# Recognizing an Aromatic Surface Among Basic Loops

A protein surface that mixes aromatic rings with positive charges poses two chemical problems at once. A partner must cover the rings closely, yet compensate the charged groups for any water it displaces. The site on this bacterial YdhG-like domain-containing protein is of that kind: its strands display tyrosine and tryptophan, while its loops carry lysine and arginine.

Target sequence: MYELKTKINDQPVEAFLNKVEDPQKQQDSFAILDMMAEITGQPPRMWGDSLVGFGKYQYKYASGHQGEWFLVGFSPRKQNLTLYFMSGFDEYDGLVAKLGKYKTGKSCLYIKKLEDVNQGVLRELIELSIKLMRASSA

Starting minibinder, 91 residues: MSKEEEIEEILEFLYKLQDKYGGDPDALDVLELLLDAVENELILNVDGIYKVDDPDSPFEFMRLIRDENGRYSELYAKYKDGEEIVLPFNR

Here is the predicted structure of the unmutated complex.
């Protein structure tokens, strides 16, 4: 049975973000950190060495495998800022369309810089993702 | 192909997998660890099998399977603890 290698831990999030070499990406990372902390009401925590996550939920697959993961999070990657919306985007089509300059898959939002997106829309996406995740795990 | 082109092809595939599987914590787990390794230039190609040049890495090896058109179509990852995960892209 698969066991997650990425674990929630006590490594300081601020120390991690201070290592981001690009000043714009570092500034944007702290802004996203503050936004997600405010909306979730949860403190930021490191998950593994490169993920900043907020909140926690337990999941169980049909196979019986289970684990825990964050509700919403982000990572300053070398090529982008990646934001993780664990609810996915299937129910958000109209809202994501208003977001601005971005790339997305089913659950991940990739941006170059925060000023490329409408931050009010981004806040709404975080709020909706948290609402859906909490409802499904309740 | 050059090492730089190979790395770019691998990154592109890992992001395609993340696009497909991103709501799945198990898939995100393996993909984020591999993205870290590739971005830190720690990936070694040994006769078509990829290893992470980091003694603390949990990976034993990875294979990137190509389809009949030569494009990556599946990730197989084997961990040092004996666990493995398969992420098909075209299925």
């Amino acid at each position: 049975m698969y066991e997650l290698k990425t674990k929630i831990n006590d490594q300081p999030v601020e120390a991690f973000l201070n290592k981001v070499e690009d000043p714009q990406k570092q500034q944007d990372s702290f802004a996203i950190l503050d936004m997600m902390a405010e909306i979730t009401g949860q403190p930021p925590r490191m998950w593994g060495d490169s993920l900043v996550g907020f909140g926690k939920y337990q999941y169980k697959y049909a196979s019986g495998h289970q684990g825990e993961w964050f509700l919403v999070g982000f990572s300053p990657r070398k090529q982008n800022l990646t934001l993780y919306f664990m609810s996915g985007f299937d129910e958000y089509d109209g809202l994501v369309a208003k977001l601005g300059k971005y790339k997305t898959g089913k659950s991940c939002l990739y941006i170059k810089k925060l000023e490329d997106v409408n931050q009010g829309v981004l806040r709404e996406l975080i709020e909706l993702s948290i609402k859906l995740m909490r409802a499904s795990s309740a | 192909m050059s090492k730089e082109e190979e790395i770019e092809e691998i990154l592109e595939f890992l992001y395609k997998l993340q696009d497909k599987y991103g709501g799945d914590p198990d898939a995100l787990d393996v993909l984020e660890l591999l993205l870290d390794a590739v971005e830190n230039e720690l990936i070694l190609n040994v006769d078509g099998i990829y290893k992470v040049d980091d003694p603390d890495s949990p990976f034993e090896f990875m294979r990137l399977i190509r389809d009949e058109n030569g494009r990556y179509s599946e990730l197989y990852a084997k961990y040092k603890d004996g666990e493995e995960i398969v992420l098909p892209f075209n299925r």

All structures and binding outcomes here are computed rather than measured. Each trial edits the best design so far, called the template, and is compared with it.

## The first helix and the adjoining loop

In trial 1, the variant with Leu11 to Asn and Glu84 to Trp shows a large loss of predicted affinity. In the template, binder Leu11 only grazes target Gln79, and binder Glu84, on the fifth strand, only grazes target Tyr2. The variant cannot be placed reliably on the target, and such marginal contacts do not explain why.

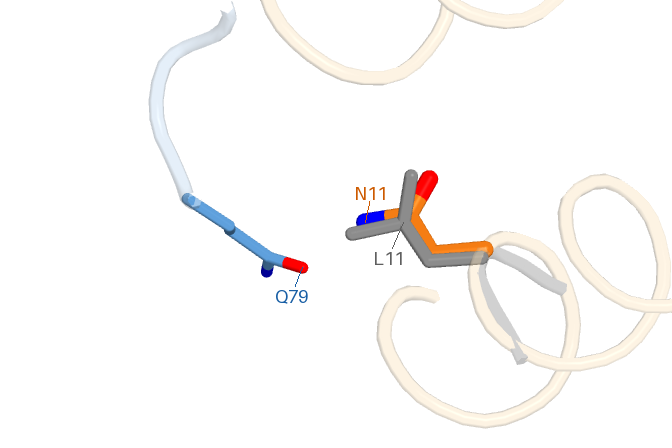
Leu11 to Asn near target Gln79, overlaid on the template's pose, with the old side chain gray, the new one orange and target residues blue. The close-ups each come from a single predicted structure, whose polar contacts are dashed; the discussion ignores those that don't recur across predictions.

Trial 2, Asp19 to Trp, is predicted to destabilize the complex greatly. The aspartate lies against target Gly105, hydrogen-bonds to target Tyr110 and pairs backbone to backbone with target Lys106. Tryptophan keeps that pairing, bonds to the tyrosine through its backbone and adds packing against target Lys103 and Tyr110. The extra contact apparently cannot offset the added bulk or the loss of negative charge near lysines.

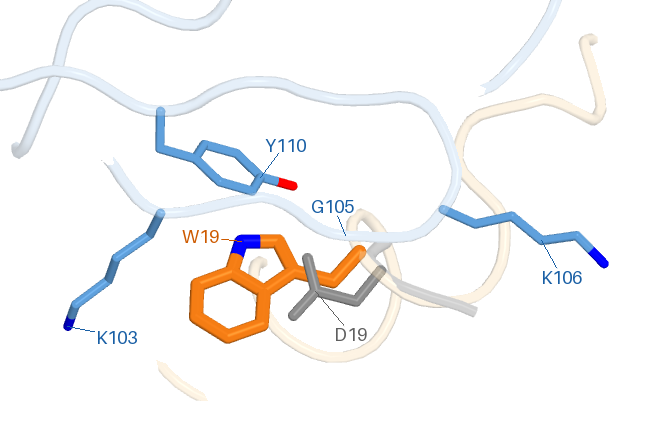
Asp19 to Trp beside target Lys103, Gly105, Lys106 and Tyr110.

With Gly23 to Ile in trial 3, the modelled complex seems far more loosely bound. This loop glycine makes a backbone hydrogen bond to target Ser107, whereas the variant finds no dependable binding position. The loop may need a conformation or a clearance that a branched side chain denies it.

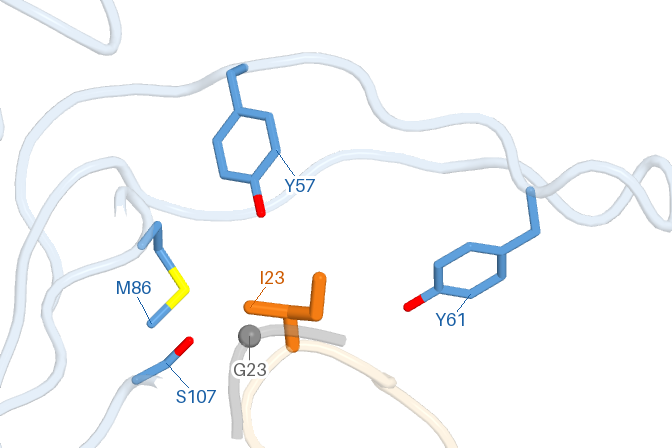
Gly23 to Ile with target Tyr57, Tyr61, Met86 and Ser107.

## Polar contacts along the target's loops

In trial 4, the binder with Asp29 to Glu and Asp81 to Ser is expected to bind less avidly than the template. Binder Asp29, on the second helix, hydrogen-bonds to target Tyr2 and Thr6 and to the backbone of target Lys5 and Thr6. The longer glutamate keeps these bonds except the one to the tyrosine, while serine gives up the salt bridge from binder Asp81 to target Lys5. Either loss could be responsible.

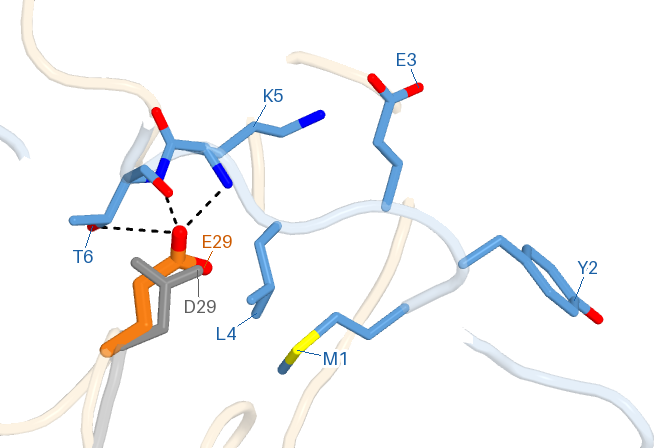
Asp29 to Glu against target Met1 through Thr6.

For the Asp19 to Glu variant of trial 5, predicted affinity improves. Glutamate retains the contacts with target Gly105 and Lys106, trades the hydrogen bond to target Tyr110 for packing, and forms a salt bridge with target Lys103. Its extra methylene probably brings the charge within reach of the lysine, a pairing that tryptophan cannot offer. This variant becomes the template.

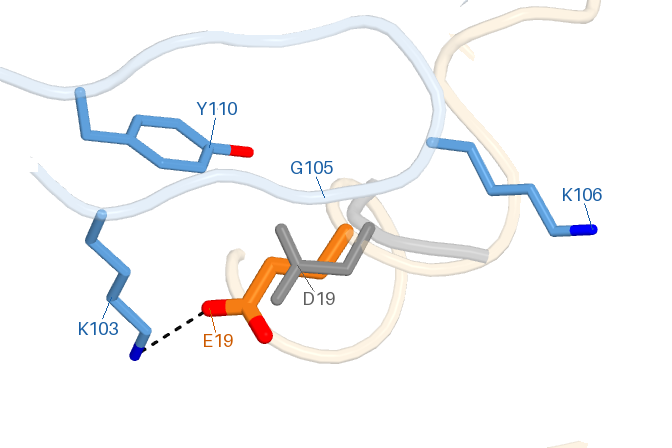
Asp19 to Glu beside target Lys103, Gly105, Lys106 and Tyr110.

Trial 6 combines Gln18 to His with Glu39 to Lys, giving a large loss of predicted affinity. Binder Gln18 rests against target Cys108 and Tyr110 and hydrogen-bonds to the latter, while binder Glu39 forms a salt bridge with target Arg77. No reliable complex emerges for the variant. Repulsion between the new lysine and target Arg77 and Lys78 is plausible, but the histidine may also contribute.

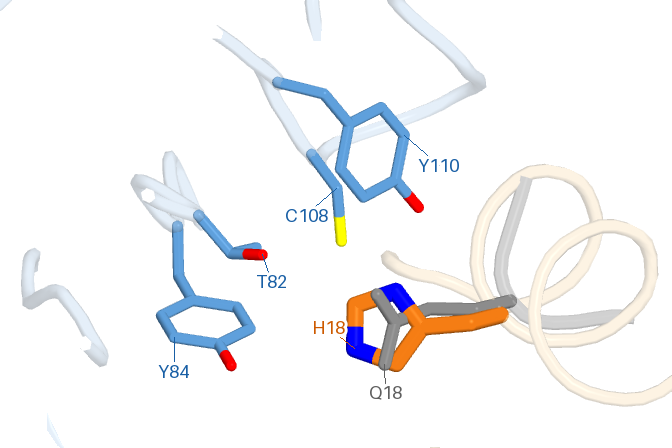
Gln18 to His, overlaid on the template's pose, with target Thr82, Tyr84, Cys108 and Tyr110.

## Against the aromatic rings

Trial 7, Lys20 to Gln with Pro25 to Ile, leaves the predicted stability of the complex about unchanged. Either residue at binder position 20 merely brushes target Lys106. Binder Pro25, at the start of the second helix, sits against target Tyr59, Trp69 and Met86. Isoleucine keeps both rings, exchanges the methionine for target Leu4 and gains a backbone hydrogen bond to target Tyr61. The trade appears even, and the template stays.

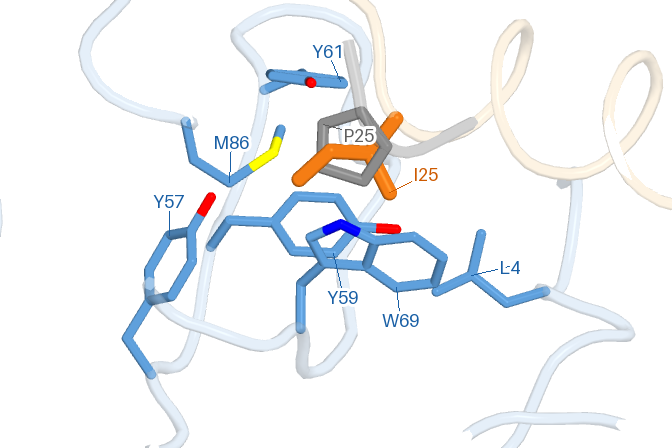
Pro25 to Ile among target Leu4, Tyr59, Tyr61, Trp69 and Met86.

With Tyr15 to Trp in trial 8, the modelled complex seems much more loosely bound. Both side chains reach from the first helix to target Tyr110. The larger indole may fit less well, but the contacts do not account for the drop.

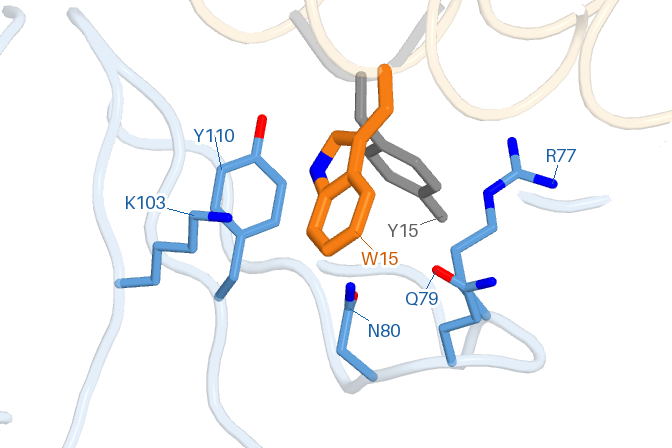
Tyr15 to Trp near target Gln79, Asn80, Lys103 and Tyr110.

In trial 9, the binder with Tyr15 to Trp and Glu83 to Leu is expected to bind far less avidly than the template. Here the tryptophan leaves target Tyr110 for target Gln79. Leucine stays against target Tyr2 but lacks the glutamate's hydrogen bond to the backbone of target Met1. Since the tryptophan fares badly alone, leucine need not be the cause.

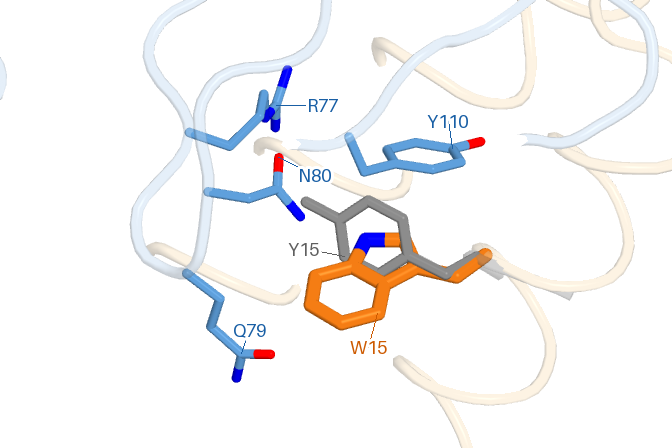
Tyr15 to Trp with target Arg77, Gln79, Asn80 and Tyr110.

For the Tyr79 to Leu variant of trial 10, predicted affinity holds roughly steady. On the binder's fourth strand, leucine preserves packing against target Tyr2 and Lys5 but loses the hydrogen bond to that tyrosine. The bond may be dispensable, or new packing by binder Asp29 and Val30 against the same ring may compensate. The edit is not carried forward.

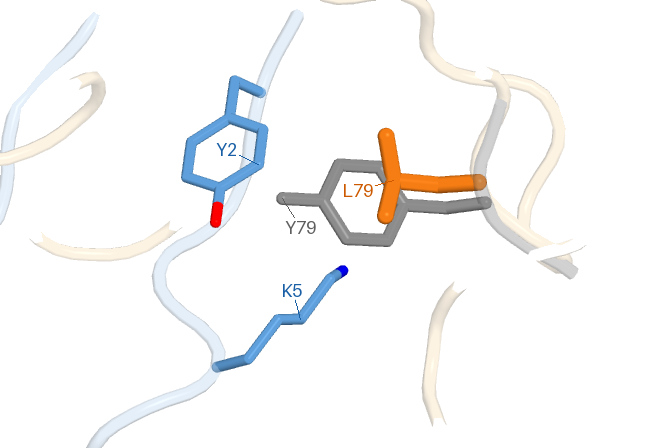
Tyr79 to Leu beside target Tyr2 and Lys5.

## Along the two helices

In trial 11, the variant with Leu28 to Arg and Glu32 to Pro suffers a large loss of predicted affinity. Binder Leu28 nestles against target Trp69, Tyr84 and Met86, while binder Glu32 pairs with the charge of target Arg77 and hydrogen-bonds to target Tyr84. The variant has no trustworthy placement. Both edits are suspect: arginine brings charge to a largely nonpolar patch, and proline removes an acid and tends to break helices.

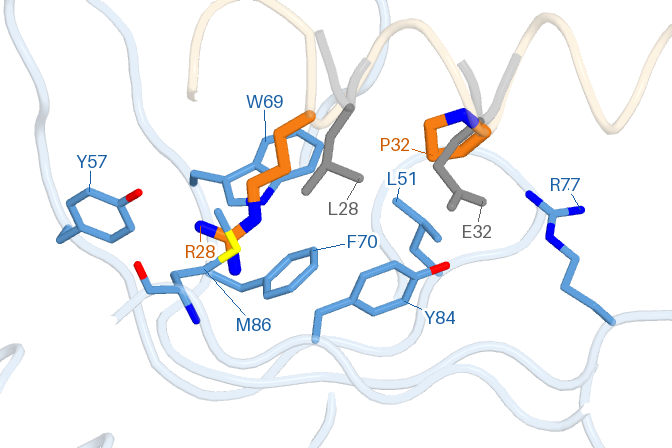
Leu28 to Arg and Glu32 to Pro, overlaid on the template's pose, with target Leu51, Trp69, Arg77, Tyr84 and Met86.

Trial 12, Lys20 to Tyr, is predicted to destabilize the complex severely. The lysine hardly meets target Lys106, yet the variant settles into no convincing arrangement. Glutamine is tolerated here in trial 7, which suggests a difficulty with tyrosine itself, though the contacts do not reveal one.

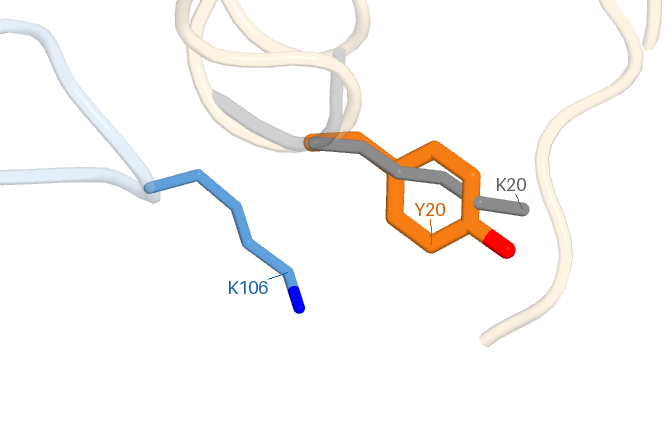
Lys20 to Tyr, overlaid on the template's pose, near target Lys106.

## Around target Arg77

With Asp36 to Gln and Glu39 to Trp in trial 13, the modelled complex seems far more loosely bound. Both acids project from the binder's second helix to form salt bridges with target Arg77, and the aspartate also hydrogen-bonds to target Ser50. The variant cannot be positioned with confidence, plausibly because it lacks both charges.

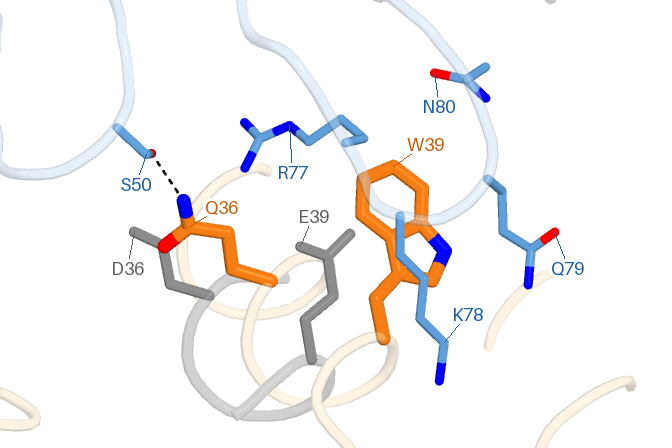
Asp36 to Gln and Glu39 to Trp with target Ser50, Arg77, Lys78, Gln79 and Asn80.

In trial 14, the binder with Asp36 to Gln alone is expected to bind far less avidly than the template. Glutamine touches target Ser50, but the hydrogen bond and the salt bridge to target Arg77 are gone. Binder Glu32 also loses its hold on target Tyr84. This edit thus suffices for a large penalty, leaving the effect of the previous trial's tryptophan unresolved.

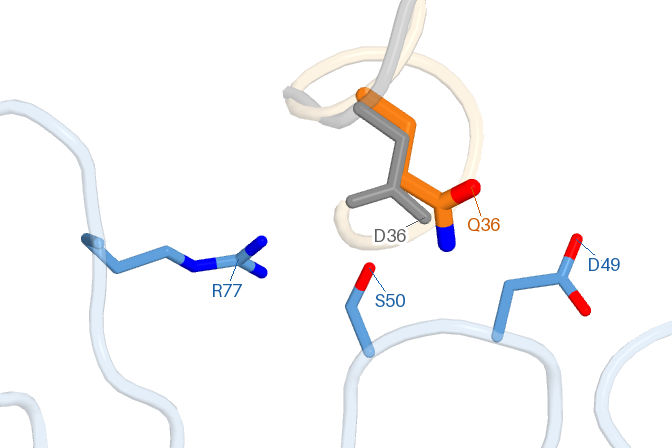
Asp36 to Gln beside target Asp49, Ser50 and Arg77.

For the Asp36 to Tyr variant of trial 15, predicted affinity declines steeply. Tyrosine only skims target Arg77 and makes no hydrogen bond to target Ser50. With an amide and an aromatic ring both faring poorly, this position appears to need a compact, negatively charged group.

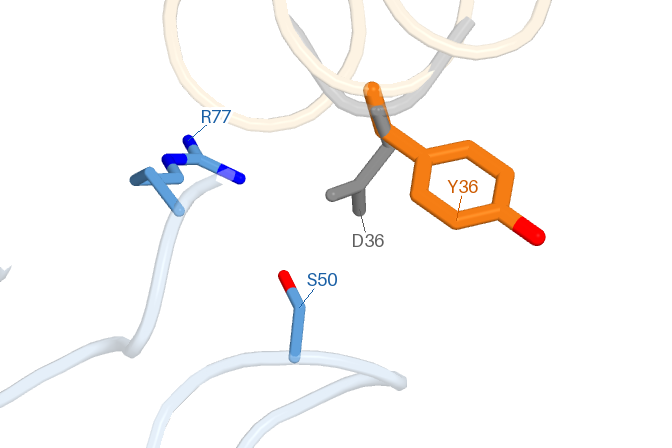
Asp36 to Tyr beside target Ser50 and Arg77.

## Around target Trp69

Trial 16 pairs Leu11 to Ser with Leu28 to Thr, for a large loss of predicted affinity. Serine gives up a faint contact with target Gln79. Threonine still meets target Trp69 and Tyr84 but no longer reaches target Met86. A smaller, more polar residue probably covers this patch poorly, although binder position 11 also changes in the unfavorable first trial and cannot be dismissed.

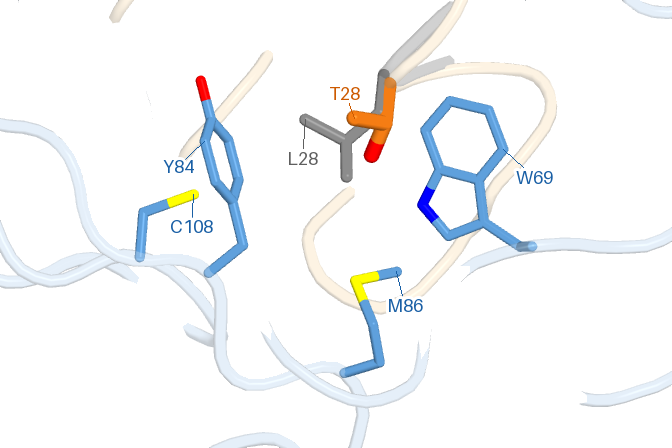
Leu28 to Thr with target Trp69, Tyr84, Met86 and Cys108.

Trial 17, Pro25 to Met with Asp26 to Trp, is predicted to stabilize the complex. Methionine keeps proline's contacts with target Tyr59, Trp69 and Met86, and it adds both packing and a backbone hydrogen bond to target Tyr61. Tryptophan surrenders the aspartate's hydrogen bonds to target Tyr59, Tyr61 and His65, and lies against target Tyr2 and His65. Broader coverage of the rings may outweigh the lost bonds, but neither edit can be credited separately. Both are carried forward.

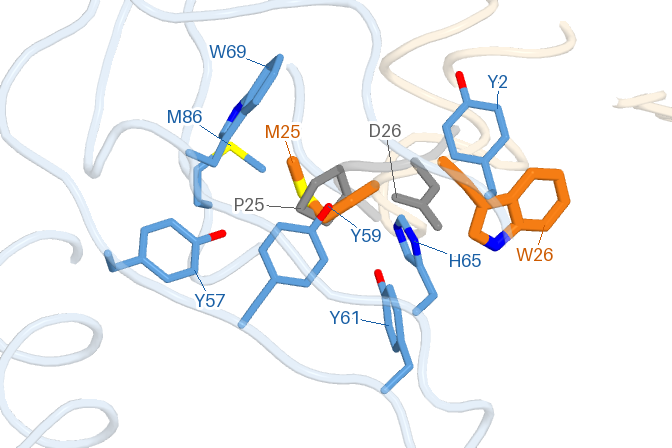
Pro25 to Met and Asp26 to Trp among target Tyr2, Tyr59, Tyr61, His65, Trp69 and Met86.

## The interface as a whole

The best design overall carries Asp19 to Glu, Pro25 to Met and Asp26 to Trp. Its interface is modelled with confidence, and it is predicted to bind better than the starting design.

Final sequence: MSKEEEIEEILEFLYKLQEKYGGDMWALDVLELLLDAVENELILNVDGIYKVDDPDSPFEFMRLIRDENGRYSELYAKYKDGEEIVLPFNR

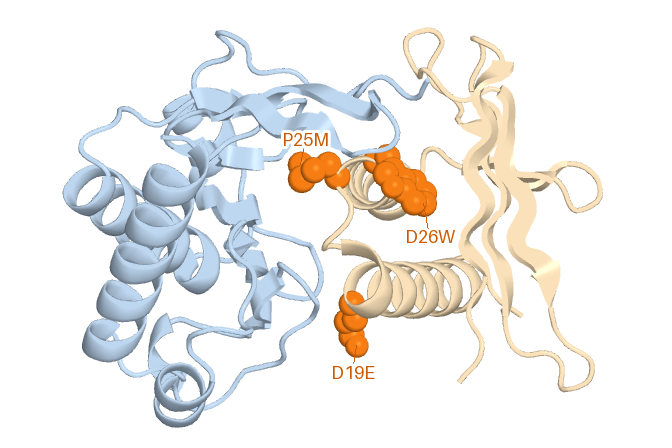
The final complex, with the target pale blue, the binder pale orange and side chains that differ from the start as orange spheres.

The predictions favor acids facing the target's basic loops. The clearest cases are binder Glu19, which reaches target Lys103, and binder Asp36, which engages target Ser50 and Arg77. Binder Glu32 and Glu39 beside that arginine, and binder Asp29 and Asp81 at the target's amino terminus, fit the pattern, though they are tested only in paired edits.

Over the target's aromatic patch, the predictions favor nonpolar side chains: binder Met25 and Trp26 together, with Leu28 retained. Binder position 79 accepts either tyrosine or leucine. Added bulk is no general remedy, however. The changes to avoid in the binder are tryptophan at position 15 or 19, tyrosine at 20, isoleucine in place of Gly23 and loss of the acid at 36.